Scientist: The target is an RCK N-terminal domain-containing protein from Chloroflexota: MRVWVIGADQRGSEVLRQLKKNENIDVFVTDSKERPRAVSDGVINKVDQVEVVTPVNVNTLARRIRPDLIIIDPAADQRNLGRVTGGPTFAASLTTEIANASEYPCVVL

The starting nanobody, numbered sequentially like the target, is: QVQLVESGGGLVQAGGSLRLSCAASGFTESILFEAWYRQAPGKEREWVAAITLLLEEKKYADSVKGRFTISRDNAKNTVYLQMNSLKPEDTAVYYCYVFALSFYWGQGTQVTVSA

Modelled complex:
């Protein structure tokens, strides 16, 4: 089973710790930062790809990754240039837009 | 202890219908996502249908759109897959998957569709 984790901050790191316990789960991790919390805390050695995921590019990326499930950390919406100017409420709205645009099953944490 | 119990599989002729059930119990975290996946002999496991609990959104694989319906009974904490117009290509073991901070899945239920 292949799982694409978008965002490896607080909630993403918690999920990654649990997913590592299951050898039958292949995890692909993206984050907008090279060293998100999951990397700095040693949960994973590195992200598989440094990427800003948006409603516009999520399906193009997913067609390459071929995930069975997409898991979105609410903090994944750390888009540059002030895209996360509205704080947590704005971030939640944007991750919902990514999930709604996805052709693949999505869960927002 | 987390437990998922799948039922409702069986042998059916093409064009027939089956309803799969997955009863969930023992979860201490909120369930965020429930899904059905299937695996046919010699093939990789593929998703079939999914429902998110927060947004109540339903999604289907292209191969089952219009034929399968996912639904949930919140009182029984049970998710269903209504499978109509079944085809031999739908023959597989069907697995219930639940996400609540981690993944959980049951033993699977066999669905066999004869020509």
């Amino acid at each position: 089973m292949r799982v694409w984790v978008i965002g490896a901050d607080q909630r993403g790191s918690e999920v990654l710790r649990q997913l590592k316990k299951n050898e039958n789960i292949d995890v692909f991790v993206t984050d907008s930062k090279e060293r998100p919390r999951a990397v700095s805390d040693g949960v994973i050695n590195k992200v598989d790809q440094v990427e800003v995921v948006t409603p516009v590019n999520v399906n193009t990326l997913a067609r390459r990754i071929r995930p069975d499930l997409i898991i979105i950390d609410p903090a994944a919406d750390q888009r540059n240039l002030g895209r996360v100017t509205g704080g947590p409420t704005f971030a939640a709205s944007l991750t919902t837009e990514i999930a709604n645009a996805s052709e693949y099953p999505c869960v927002v944490l | 202890q987390v437990q998922l119990v799948e039922s409702g599989g069986g042998l059916v002729q093409a064009g027939g219908s089956l309803r799969l059930s997955c009863a969930a119990s023992g979860f201490t975290e909120s369930i965020l996502f429930e899904a059905w996946y299937r695996q046919a002999p010699g093939k990789e496991r593929e998703w079939v249908a999914a429902i998110t609990l927060l947004l109540e959104e339903k999604k289907y694989a292209d191969s089952v759109k219009g034929r399968f319906t996912i639904s949930r009974d919140n009182a029984k904490n049970t998710v269903y897959l209504q499978m109509n117009s079944l085809k031999p290509e739908d023959t597989a073991v069907y697995y219930c998957y639940v996400f609540a901070l981690s993944f959980y899945w049951g033993q699977g239920t066999q669905v066999t569709v004869s020509a």

Colleague: Everything here is an in silico prediction, with structures and outcomes alike computed rather than measured.

Scientist: Take F99Y with L101M, in the binder's CDR3. F99 packs against the target's V15 and I71, while L101 grazes its V15 and Q18. Does this mutant bind better or worse than the baseline, our starting design?

Colleague: Worse; predicted binding drops, and no reliable pose emerges. Tyrosine's hydroxyl may sit poorly among those hydrophobic side chains, though methionine could contribute.

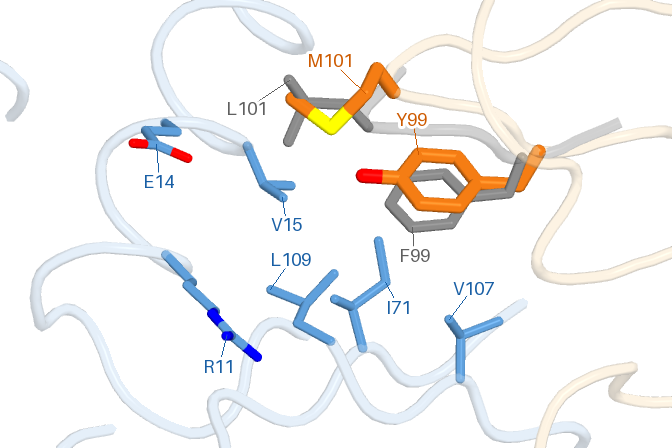
F99Y and L101M near target V15 and I71, with old side chains gray, new ones orange and target residues blue. Throughout, dashed lines are the polar contacts of just the one model drawn; the text counts only contacts that most of the models share.

Scientist: How does F99L with L101I, at the same positions, stack up against the baseline?

Colleague: It's predicted to fall behind, with no dependable pose. Both side chains stay hydrophobic, so shape may matter: leucine might not fill the ring's space.

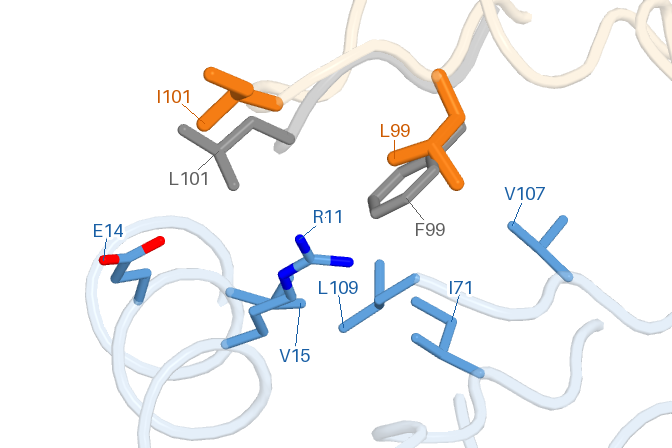
F99L and L101I with target V15, I71, V107 and L109.

Scientist: Consider L55P with F103I. L55, in CDR2, brushes the target's T96. F103, in CDR3, lies against its M1, V3, L19, I25 and L69. What's the expected outcome?

Colleague: Likely impaired binding, and the placement is uncertain. Proline could distort CDR2, or isoleucine's early branch could fit that hydrophobic patch badly.

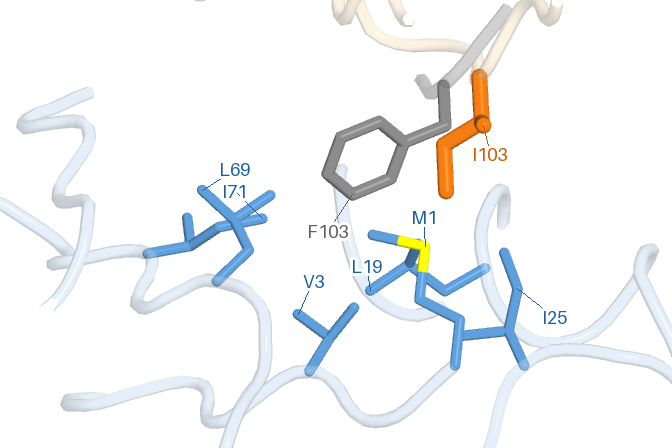
F103I with target M1, V3, L19, I25 and L69.

Scientist: Back to the binder residues beside the target's V15. Does F99N with L101F improve binding?

Colleague: No, it's predicted to make it worse, without a trustworthy pose. I suspect the polar asparagine on a nonpolar surface, but the mutations aren't separated.

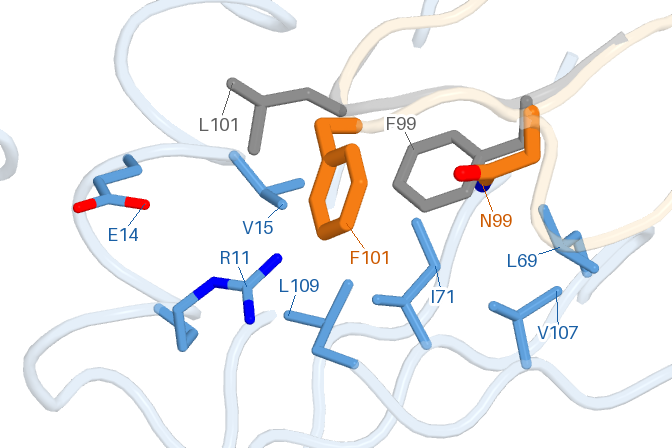
F99N and L101F, laid onto the baseline pose, with target V15, I71 and L109.

Scientist: Assume F103Y alone, changing the ring that covers the target's L19, I25 and L69. Is binding predicted to drop?

Colleague: Yes, and the complex has no clear arrangement. Only a hydroxyl is added, which suggests this patch offers it little room or no hydrogen-bond partner.

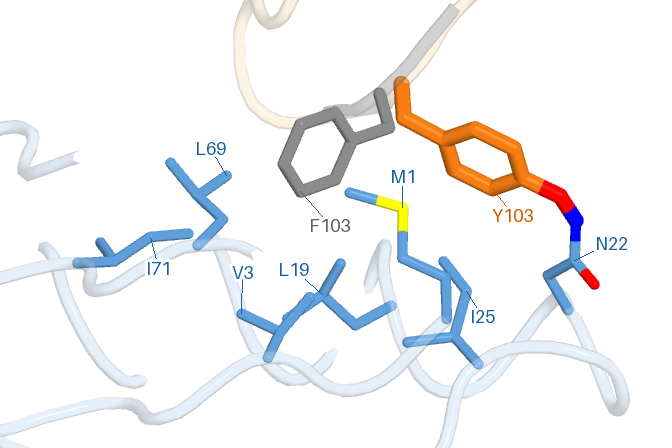
F103Y with target V3, L19, I25 and L69.

Scientist: I'm weighing K59N with L101I. K59, in CDR2, hydrogen-bonds to the backbone of the target's A99 and S102, and L101 skims V15 and Q18. Better or worse?

Colleague: Worse, by prediction, with the pose unresolved. Asparagine may be too short to reach the backbone that lysine does, though L101I could share the blame.

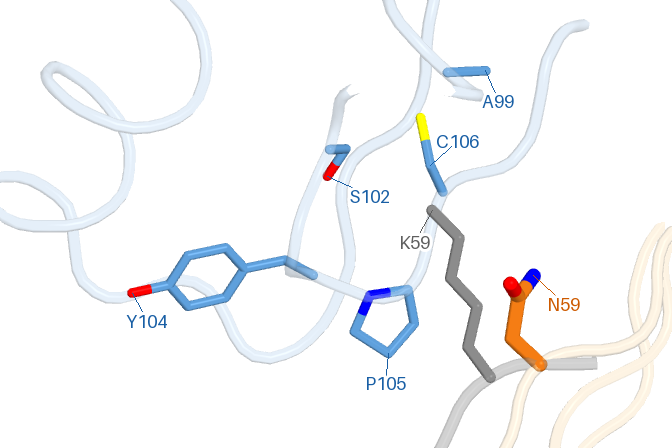
K59N with target A99, S102 and Y104.

Scientist: How does S102N with F103L compare? The binder's own S102 has no lasting contact, and F103 covers the patch around the target's I25.

Colleague: It's far ahead in predicted binding and becomes the baseline. N102 packs against the target's Q18, and L103 keeps M1, I25 and L69. The binder's F33 also gains C106, and its L101 gains E14. A longer polar side chain beside a smaller hydrophobic one may seat the loop better, but neither earns the credit alone.

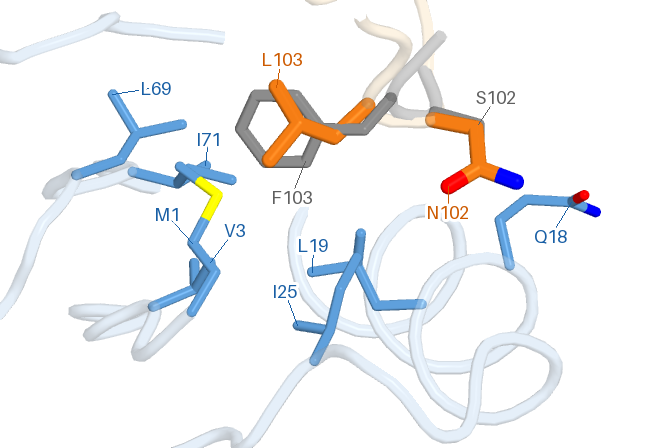
S102N and F103L with target M1, Q18, I25 and L69.

Scientist: What do you expect from K59P with Y97M? K59 now bonds to the backbone of the target's A99, N100 and S102, and Y97, in CDR3, rests on M1.

Colleague: Binding is likely much impaired. P59 makes no stable contact, and M97 moves to L69. On the target's M1, the binder's W105 takes over from its Y37. Proline can't donate hydrogen bonds, so losing lysine's is a plausible cause, though Y97M may add to it.

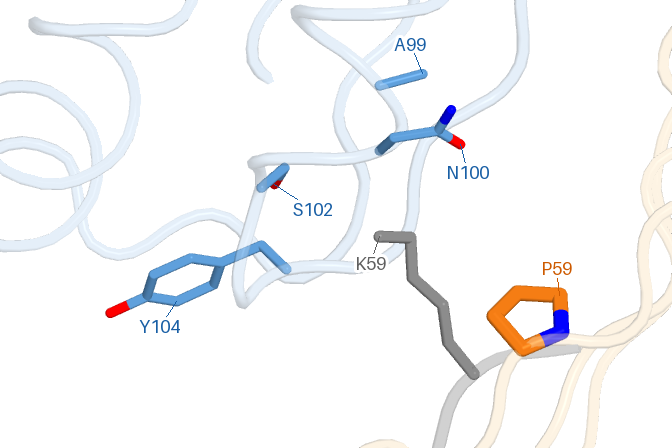
K59P with target A99, N100 and S102.

Scientist: F33, in CDR1, contacts the target's L69, P105, C106 and V107, while Y97 touches M1. Does F33D with Y97L improve binding?

Colleague: No, it's predicted to be far worse, with no credible pose. Burying aspartate's charge against that nonpolar surface is probably costly, and Y97 loses its ring too.

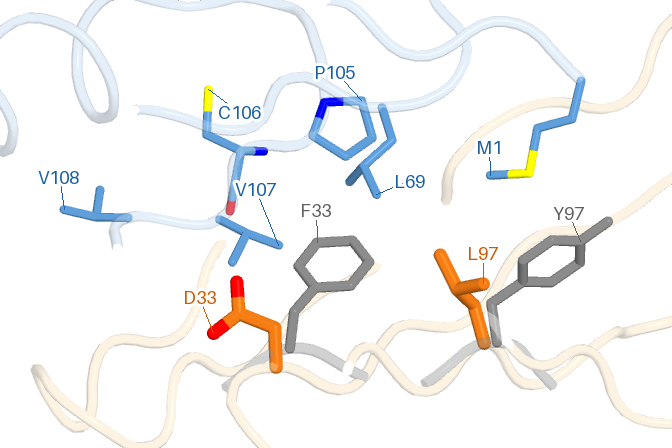
F33D and Y97L with target M1, L69, P105 and V107.

Scientist: Suppose L101I with L103Y. L101 sits against the target's E14, V15 and Q18, and L103 against M1, I25 and L69. Does predicted binding drop?

Colleague: No, it stays about level, and the baseline stands. The pose differs, though: I101 only brushes E14, V15, Q18 and L109, while Y103 leaves the hydrophobic patch for K21. That fits the idea that tyrosine doesn't suit the patch.

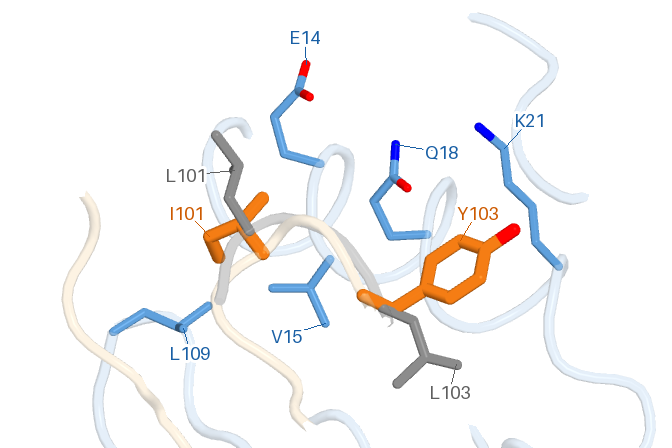
L101I and L103Y, with the old binder laid onto the new pose, near target V15, Q18 and K21.

Scientist: Would F33Y with Y97F bind better or worse? F33 lies on the target's L69 and P105 through V107, and Y97 on M1.

Colleague: Worse, in the prediction. Y33 loses C106, while F97 keeps M1 and adds L69. Elsewhere on the binder, N102 loses Q18, L103 trades L69 for L19, and W105 replaces Y37 on M1. Adding one hydroxyl and removing another seems to disturb the packing, but I can't say which matters.

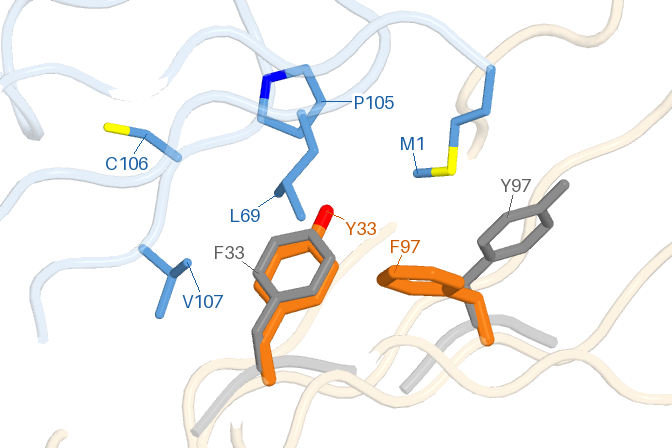
F33Y and Y97F with target M1, L69, C106 and V107.

Scientist: E57, in CDR2, only grazes the target's N100. How does E57N stack up?

Colleague: Roughly level in predicted binding, so it isn't kept. N57 does hydrogen-bond to N100, but such a bond may merely replace one with water.

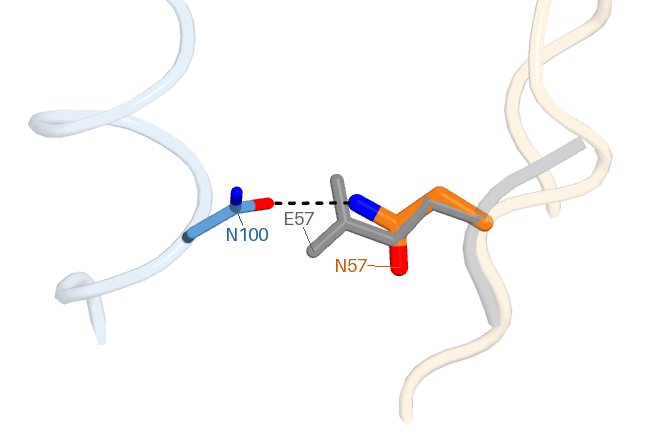
E57N with target N100.

Scientist: F99 now packs against the target's V15, I71, V107 and L109. What's expected for F99V alone?

Colleague: Likely much weaker binding, with no settled pose. This isolates the position: valine is hydrophobic but probably too small to span the target's helix and strands as the ring does.

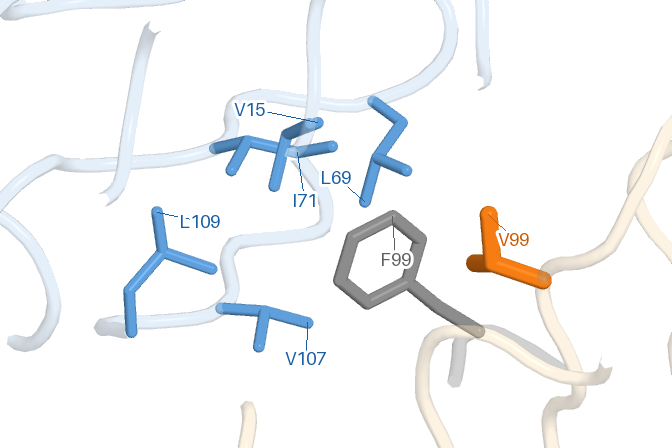
F99V with target V15, I71, V107 and L109.

Scientist: The binder's N102 leans on the target's Q18. Does N102L improve binding?

Colleague: No, predicted binding worsens. L102 still meets Q18, but the binder's F33 loses C106. Leucine is similar in size, so a polar group may be what suits a spot beside glutamine.

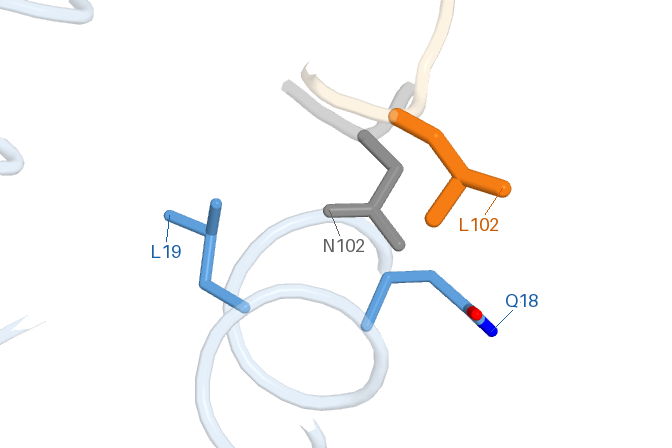
N102L with target Q18 and L19.

Scientist: Assume T52S, in CDR2, where threonine just reaches the target's C106. Is binding predicted to drop?

Colleague: No, it's predicted to rise, and this becomes the baseline. S52 still only skims C106, but the binder's L55 now packs against V108. Removing a methyl group may let CDR2 settle closer to that strand.

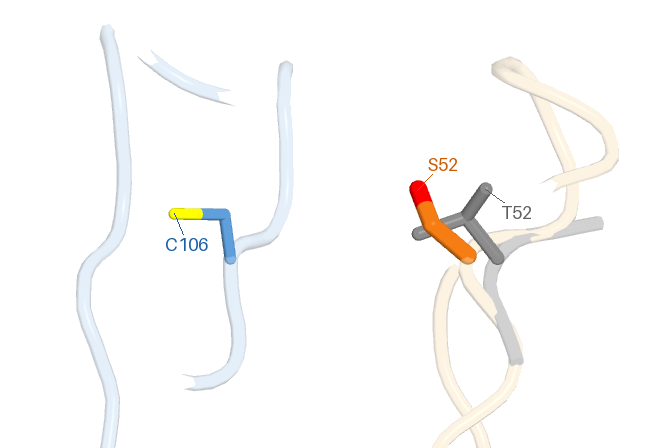
T52S with target C106.

Scientist: I'm considering L101F with N102D. L101 contacts the target's E14, V15 and Q18, and N102 contacts Q18. Better or worse?

Colleague: Neither; predicted binding is about the same, so the baseline stays. F101 lightly touches V15, Q18 and L109, and D102 holds Q18. That's consistent with a polar preference at 102, although the mutations could offset each other.

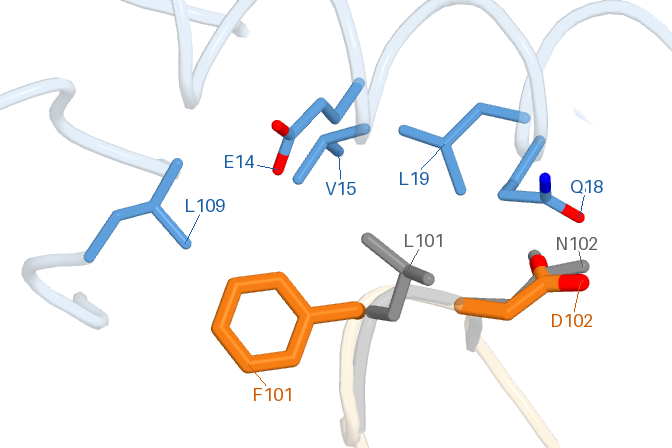
L101F and N102D with target V15, Q18 and L109.

Scientist: With S52 in place, how does F99V compare? F99 still covers the target's V15, I71, V107 and L109.

Colleague: It's predicted to be far behind again, with no reliable pose. The gain in CDR2 apparently can't compensate for losing the ring.

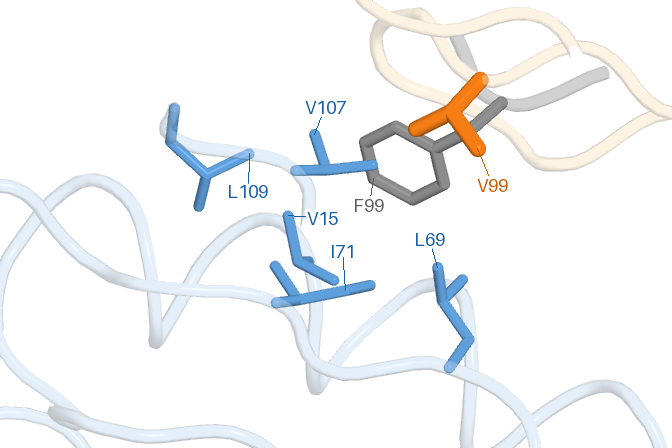
F99V with target V15, L69, I71, V107 and L109.

Scientist: What's the expectation for K58I with L101G? K58, in CDR2, has no persistent contact, and L101 packs against the target's E14, V15 and Q18.

Colleague: Likely severely impaired binding, and no convincing placement. Glycine removes that packing and may loosen CDR3, though K58I could affect CDR2 indirectly.

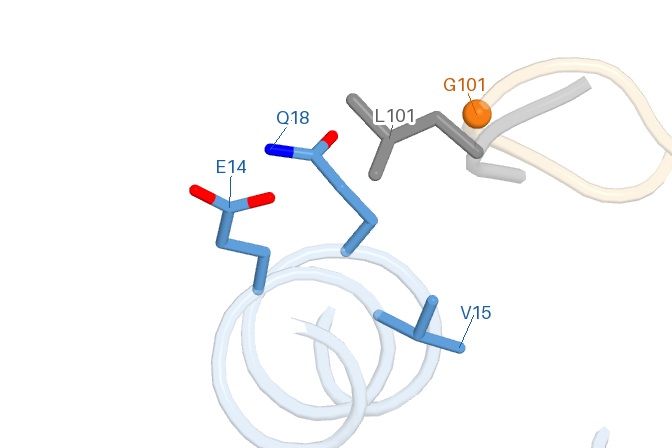
L101G, laid onto the baseline pose, with target E14, V15 and Q18.

Scientist: Does F33A with L101F improve binding? F33 lies on the target's L69, P105, C106 and V107, and L101 on E14, V15 and Q18.

Colleague: Yes, it's predicted to, and it becomes the baseline. A33 only brushes L69 and V107, while F101 packs against L109. The binder's R45 gains M1 and a salt bridge with D68. Meanwhile its L32 loses L109, and its Y37 loses D68, backbone hydrogen bond included. Removing one ring and adding another may let the binder reseat, but neither mutation is tested alone.

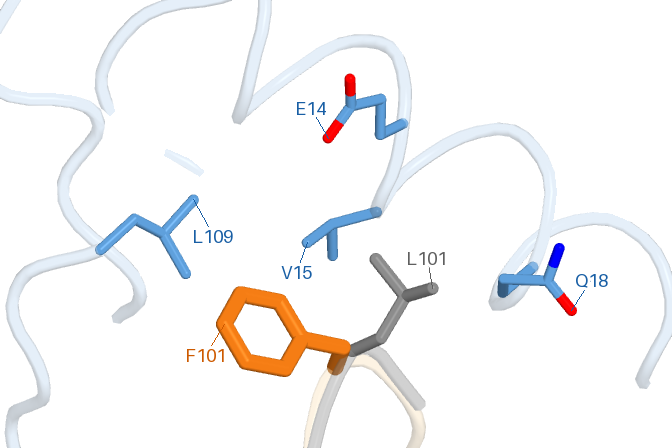
L101F with target E14, V15, Q18 and L109.

Scientist: Which design is best overall?

Colleague: That one, carrying F33A, T52S, L101F, S102N and F103L. It's predicted to bind far better than the start, with a confidently modelled interface. Its sequence is: QVQLVESGGGLVQAGGSLRLSCAASGFTESILAEAWYRQAPGKEREWVAAISLLLEEKKYADSVKGRFTISRDNAKNTVYLQMNSLKPEDTAVYYCYVFAFNLYWGQGTQVTVSA

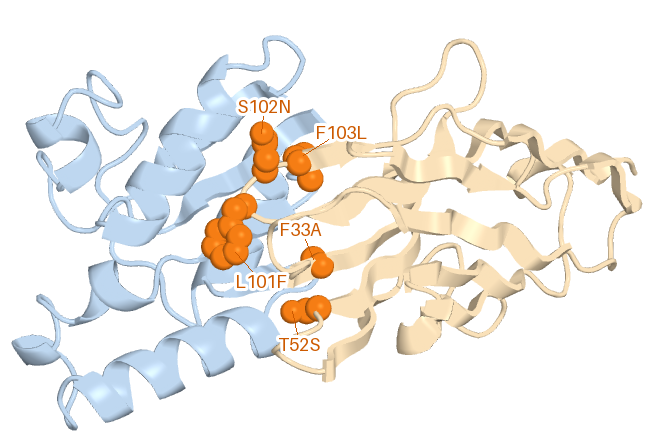
The final complex, with the target pale blue, the binder pale orange and side chains that differ from the start as orange spheres.

Scientist: So what does this target want from a binder?

Colleague: The predictions favor a hydrophobic CDR3 anchored by F99, which covers the target's V15, L69, I71, V107 and L109. Beside it, they favor a sizeable hydrophobic residue at 101, a polar one at 102 facing Q18, and leucine at 103 against M1 and I25.

In CDR2, they favor the long K59, bonding to the backbone of the target's A99, S102 and Y104, and the small S52, which in the final model bonds to the backbone of C106 while L55 packs against V108. Y97 contacts the target's M1 and D68. The framework contributes too, with W47 on Y104 and P105, and salt bridges from E44 to R66 and R45 to D68. Position 33 can be small, at least alongside F101.

They argue against shrinking F99, leucine at 102, and tyrosine in the patch that 103 occupies. Replacing K59 or Y97, putting aspartate or tyrosine at 33, and glycine at 101 also look unfavorable, though that evidence comes only from paired mutations.